# Side-chain changes in a minibinder against a DUF559 domain-containing protein

The starting design was a 75-residue minibinder that laid two helices against its target, a DUF559 domain-containing protein from a Chlorobiota bacterium. All structures and binding effects described here were computed, not measured.

Target sequence: MIKSIKYSIHGIELKQRTIHLPLPSKEQKLRARGLRNNGVLSEVIFWRHVKSGAFHGIDFHRQQCIGPFIVDFYIRSFGVVIELDGAGHIGKYEYDKRRDEFLRSMNLHVIHIPSNVVVTAPESALQYVESELIEKYGIRT

Starting design: SELEEMIEKLKKVIKILSEALEEARPLVNMAQKAGADEEIVKTLIKAEENTNMAHFFSKEALPLVKPELERRQAQ

Folding the sequences together gives this model.
Amino acid sequence: MIKSIKYSIHGIELKQRTIHLPLPSKEQKLRARGLRNNGVLSEVIFWRHVKSGAFHGIDFHRQQCIGPFIVDFYIRSFGVVIELDGAGHIGKYEYDKRRDEFLRSMNLHVIHIPSNVVVTAPESALQYVESELIEKYGIRT
Amino acid sequence: SELEEMIEKLKKVIKILSEALEEARPLVNMAQKAGADEEIVKTLIKAEENTNMAHFFSKEALPLVKPELERRQAQ
């Protein structure tokens, strides 16, 4: 039997939860693989700081398929999506609204971080994720 | 108190930046639909991105101030 993994941030234990995700189509899997191979700068920087348990031992997944959408990062242990927000292509505003609505309907928590914060101040981006996880999942004694 | 007034002012700044960001988010798409040239679109992209970053840091400041207020009130 696998023993329970406990996560904490700054001495605060975090309460885990499980969200069951739909299986991706073959087309989505191929698209997600392509996105992982062609990551933009903010995604590369963020991944460097969170891969291989570097962020408090918590596992992150890149370019996770969730329904008809592919999200930048996913934390399975808490059902948390992280989106690195950039500005500016046709239809982006409407697409982002539909995606956020769908993710919320799945009971997922979505953390938005401006991509320029990730590039210029990655430690601030990580501190924001810490604060959000503690606020939502911190166990108060 | 002076610190309490600062906190209320910071909350106002956060609200103003949030509203500015909400107005800025559709603006790039509107410019593209109107056929604006590339320089205009790129400039509006930067405006939205910097508004988003200003909003982010304004919110980050609030939890830093709260412990200081609590420390002074305990004296």

Binder helix 1 lay along the target's Gly88 to Gly91 loop and the adjoining Tyr93 and Glu94. Helix 2 ran from that loop across target Pro114, Asn116 and Val117 to Ser124 and Tyr128. Each mutant carried one binder change, made on the best design so far.

## Isoleucine 45 to glutamate

Relative to the starting design, this change made the predicted interaction neither stronger nor weaker. Ile45, in helix 2, had rested against target Ala87 and Gly88. Glutamate kept only Ala87, while binder Glu48 gained a possibly compensating hydrogen bond to the Gly88 backbone. Isoleucine was retained.

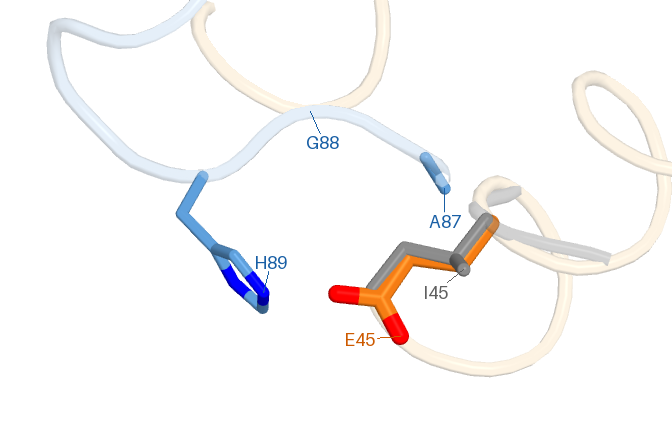
Isoleucine 45 (gray) to glutamate (orange), with target Ala87, Gly88 and His89 in blue. Throughout, dashed lines are the polar contacts of just the one model drawn; a bond that most other predictions lack is treated as absent in the text.

## Asparagine 50 to proline

Following this change, the target was predicted to be bound worse than by the starting design. Asn50 had only grazed target Asn116, and the mutant could not be placed reliably. Proline lacks a backbone amide hydrogen and probably disturbed helix 2, so asparagine stayed.

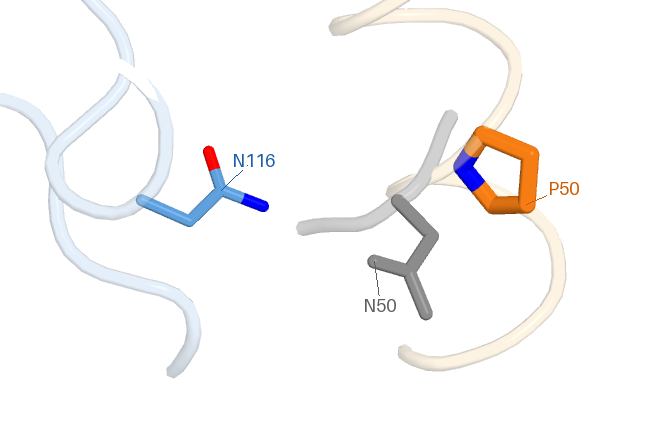
Asparagine 50 to proline, with target Asn116.

## Lysine 33 to arginine

Computed binding was unaltered for this mutant. Lys33, in helix 1, had formed a salt bridge with target Glu94, which arginine scarcely reached. The bridge therefore seemed to contribute little, and the change was not kept.

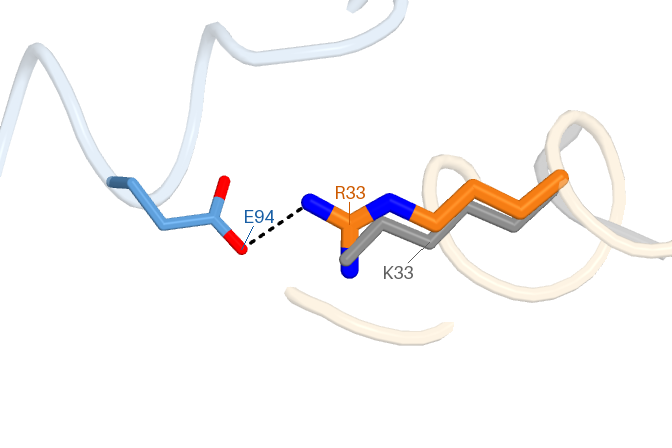
Lysine 33 to arginine, with target Glu94.

## Glutamate 60 to histidine

This mutant's affinity was estimated to be higher than that of the starting design. Glu60, in helix 2, had only brushed target Ser124 and Gln127. Histidine hydrogen-bonded to Gln127 and lay against both it and target Tyr128, while binder Pro63 met target Ser131. A ring able to hydrogen-bond plausibly suited this partly polar, partly aromatic surface. The change was carried forward.

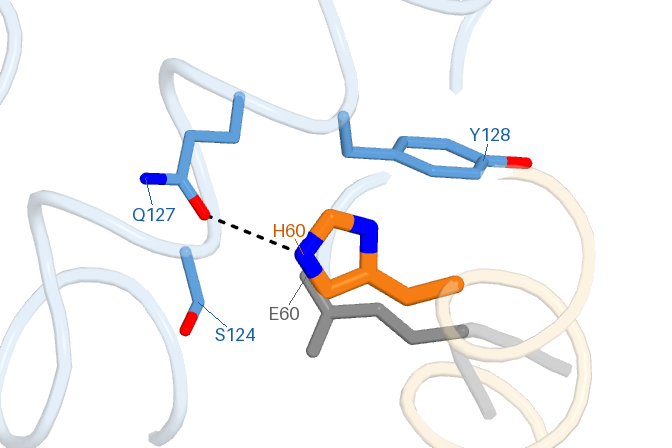
Glutamate 60 to histidine, with target Ser124, Gln127 and Tyr128.

## Proline 63 to histidine

Relative to the best design so far, this change made the predicted interaction much stronger. Proline had contacted only target Ser131. Histidine kept that contact, reached target Tyr128 and hydrogen-bonded to target Glu132. Removing a proline may also have steadied helix 2, an effect that could not be separated from the new contacts. His63 was carried forward with His60.

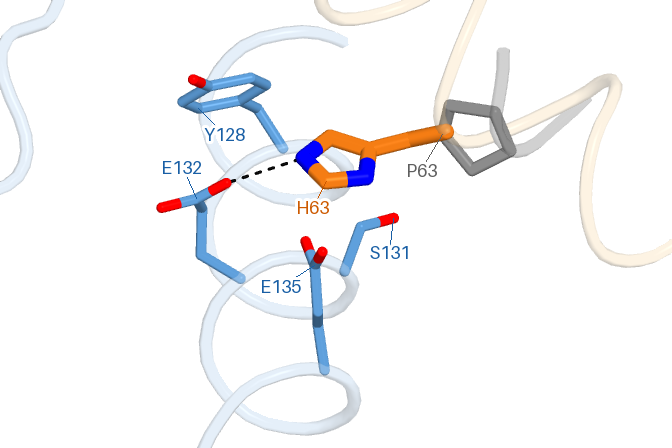
Proline 63 to histidine, with target Tyr128, Ser131, Glu132 and Glu135.

## Methionine 53 to tyrosine

After this change, the target was expected to be bound as well as by the best design so far. Both side chains reached from helix 2 to target Asn116 and Val117, suggesting room for a ring but no benefit from it. Methionine was retained.

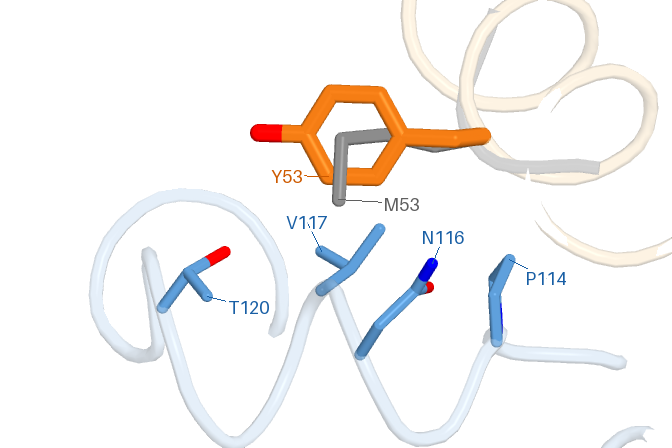
Methionine 53 to tyrosine, with target Pro114, Asn116, Val117 and Thr120.

## Asparagine 52 to phenylalanine

Weaker binding was computed for this mutant, and it was set aside. Asn52, in helix 2, had touched target Pro114, and phenylalanine added Asp85, His112 and Ile113. However, binder Ile45 and Glu48 lost target Ala87, and binder Phe56 lost target Ser124. The rigid ring may have shifted the helix or crowded the charged Asp85, outweighing gains such as a salt bridge from binder Lys59 to target Glu132.

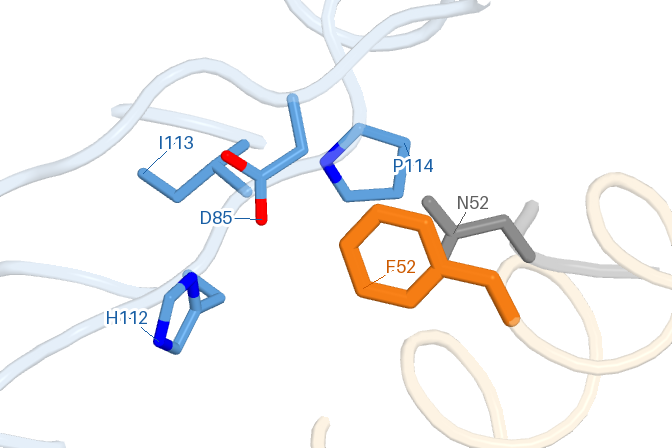
Asparagine 52 to phenylalanine, with target Asp85, His112, Ile113 and Pro114.

## Phenylalanine 56 to methionine

Estimated affinity fell below that of the best design so far. Phe56, in helix 2, had spanned target Ile113, Pro114, Val117, Ser124 and Tyr128. Methionine lost Ile113 and Ser124, and binder His60 lost its hydrogen bond to target Gln127. The slimmer chain probably filled this largely hydrophobic patch less well, and phenylalanine stayed.

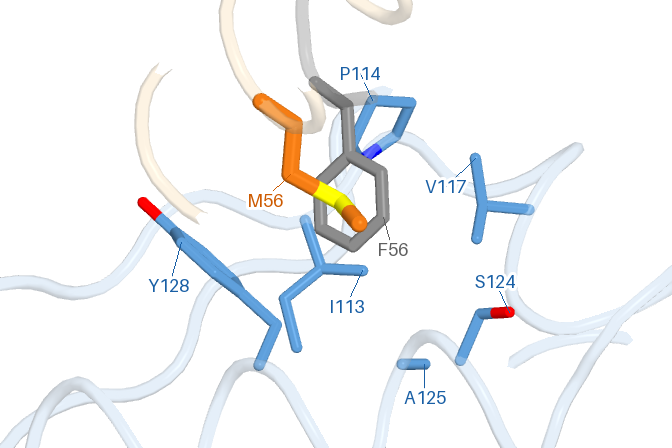
Phenylalanine 56 to methionine, with target Ile113, Pro114, Val117, Ser124, Ala125 and Tyr128.

## Lysine 33 to isoleucine

This change neither strengthened nor weakened the modelled interaction. In the best design so far, Lys33 had no persistent target contact, and isoleucine only skimmed target Ile90. As with arginine, the position appeared to matter little, and lysine remained.

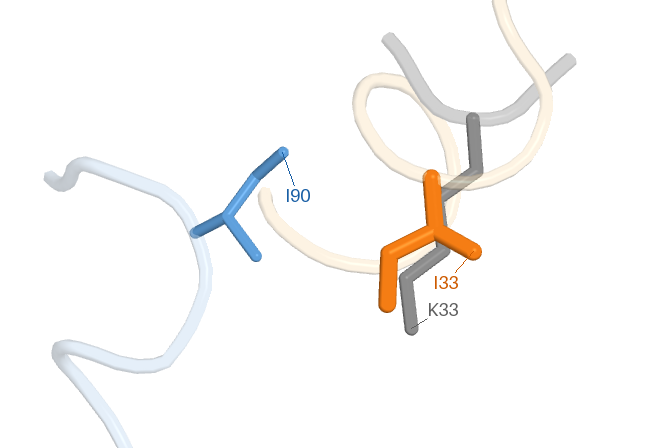
Lysine 33 to isoleucine, with target Ile90.

## Asparagine 52 to methionine

This mutant was predicted to bind as well as the best design so far. Methionine kept asparagine's contact with target Pro114 and added Asp85, Gly86 and Ala87. Its flexibility may have let it fit where phenylalanine did not, but the extra contacts brought no evident advantage. It was not adopted.

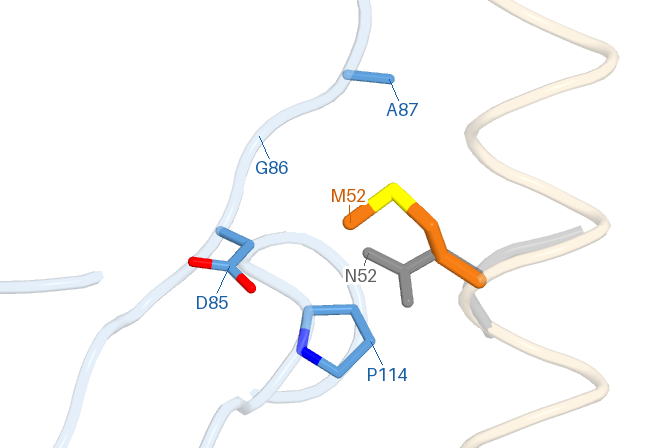
Asparagine 52 to methionine, with target Asp85, Gly86, Ala87 and Pro114.

## Glutamate 49 to threonine

The calculation gave weaker binding for this mutant. Glu49, in helix 2, had lain against target Ala87 and hydrogen-bonded through its backbone to target Asn116. Threonine hardly reached either, and the bond from binder His60 to target Gln127 disappeared. A short, β-branched residue, less suited to a helix, may have altered the seating. Glutamate was kept.

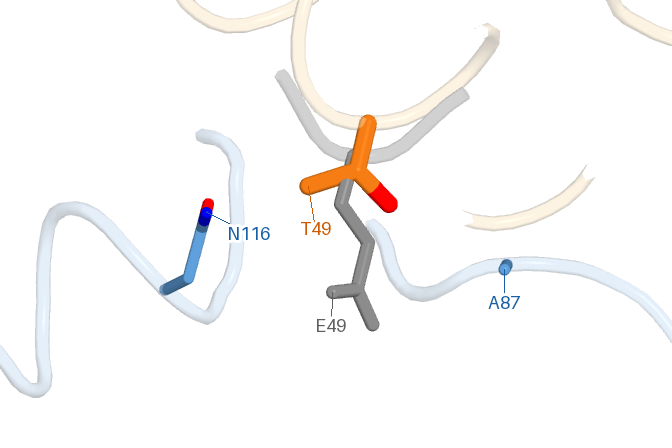
Glutamate 49 to threonine, with target Ala87 and Asn116.

## Asparagine 29 to leucine

This mutant's affinity was estimated to be close to that of the best design so far. There, Asn29 in helix 1 had contacted target His89 and Ile90 and hydrogen-bonded to the Ile90 backbone. Leucine simply leaned on Ile90, perhaps replacing the bond with nonpolar contact. Asparagine stayed.

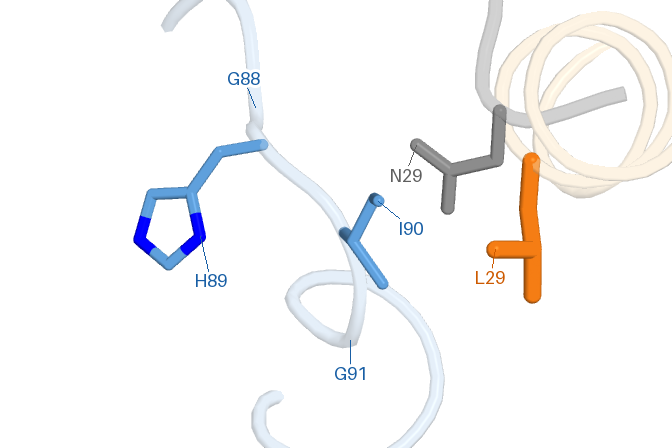
Asparagine 29 to leucine, with target Gly88, His89, Ile90 and Gly91.

## Glutamate 22 to isoleucine

Relative to the best design so far, the predicted interaction was no stronger or weaker. Glu22, in helix 1, had hydrogen-bonded to target Tyr93, whereas isoleucine found no lasting partner. That bond seemed dispensable in this design, and the change was not kept.

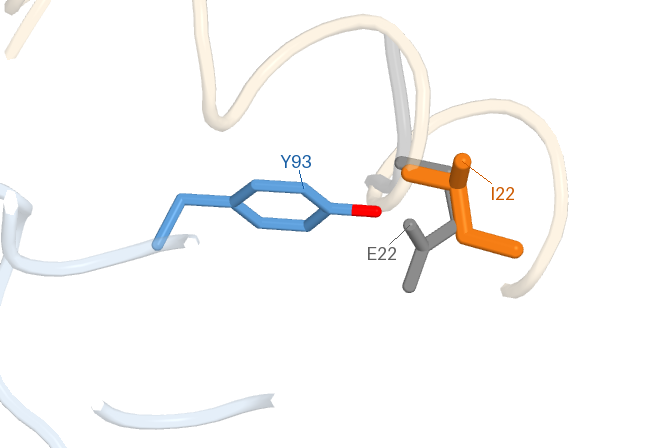
Glutamate 22 to isoleucine, with target Tyr93.

## Proline 26 to glutamine

Following this change, the target was predicted to be bound better than by the best design so far. In that design, Pro26 in helix 1 had made no consistent target contact. Glutamine lay against target Tyr93 and hydrogen-bonded to it. Binder Glu22 and Arg25 gained salt bridges to target Lys97 and Asp85, respectively, although binder Ile45 and Glu48 left target Ala87. Both the new bonds and a more regular helix may have helped. Gln26 was carried forward.

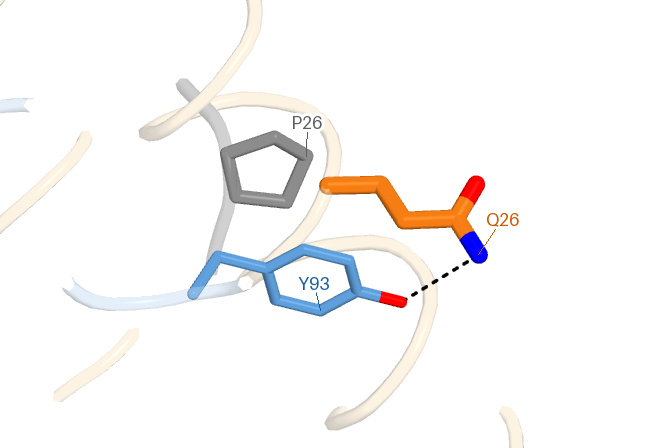
Proline 26 to glutamine, with target Tyr93.

## Methionine 53 to isoleucine

Essentially unaltered binding was computed for this mutant. Isoleucine preserved methionine's contacts with target Asn116 and Val117 and added Pro114. Together with tyrosine, it suggested that the site accepted bulky side chains of several shapes. Methionine remained.

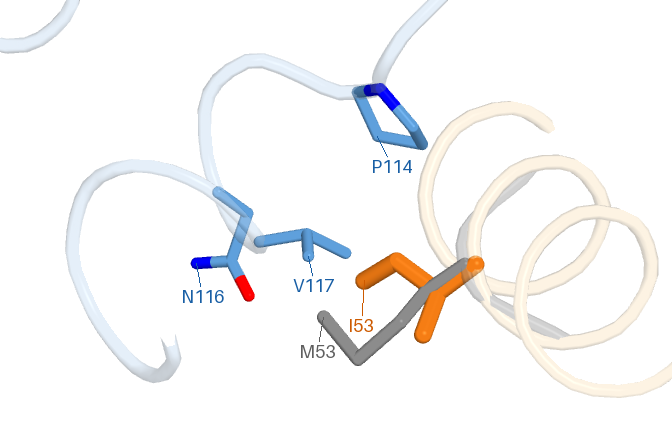
Methionine 53 to isoleucine, with target Pro114, Asn116 and Val117.

## Phenylalanine 57 to serine

This mutant's estimated affinity was lower than that of the best design so far. Phe57, in helix 2, had covered target Val117 and Ser124, whereas serine made no stable contact. Neighbouring contacts also shifted, with binder Phe56 losing Ser124. The small polar residue probably left hydrophobic surface uncovered, and it was not adopted.

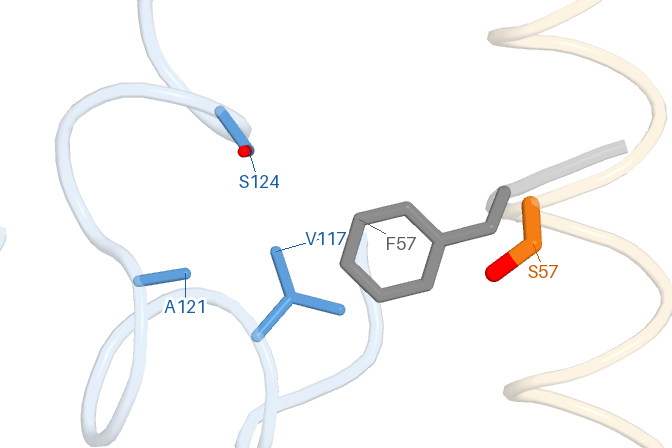
Phenylalanine 57 to serine, with target Val117, Ala121 and Ser124.

## Phenylalanine 56 to arginine

Relative to the best design so far, this change made the predicted interaction far weaker, and it was discarded. No reliable bound arrangement emerged, so arginine's contacts were unknown. Placing a charge where the ring had met target Ile113, Pro114 and Val117 was probably costly, consistent with the milder loss for nonpolar methionine.

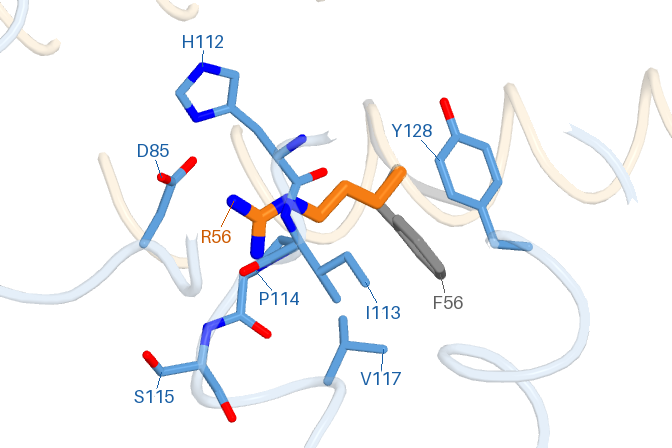
Phenylalanine 56 to arginine, overlaid on the earlier design's pose, with target Asp85, His112, Ile113, Pro114, Ser115, Val117 and Tyr128.

## The combined changes

The best design overall combined glutamate 60 to histidine, proline 63 to histidine and proline 26 to glutamine. It was predicted to bind far better than the starting design, and its interface was modelled with confidence.

Final design: SELEEMIEKLKKVIKILSEALEEARQLVNMAQKAGADEEIVKTLIKAEENTNMAHFFSKHALHLVKPELERRQAQ

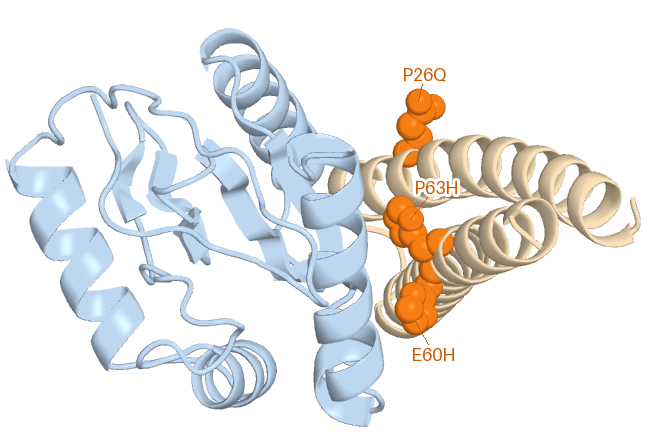
The final complex, with the target pale blue, the binder pale orange and side chains that differ from the start as orange spheres.

## What the predictions favored

At the centre, the predictions favored large hydrophobic side chains: binder Phe56 across the target patch around Pro114, Val117 and Tyr128, with Phe57 beside it. Farther along helix 2, they favored residues that combined close contact with hydrogen bonding, namely His60 at target Gln127 and His63 at target Glu132, both touching Tyr128. On helix 1, they favored polar, helix-compatible Gln26 against target Tyr93.

Binder positions 22, 29, 33, 45 and 53 tolerated the replacements tried, and position 52 accepted asparagine or flexible methionine. The predictions argued against proline at helical positions 26, 50 and 63, threonine at 49, phenylalanine at 52, a small polar residue at 57, and a slimmer or, above all, charged side chain at 56.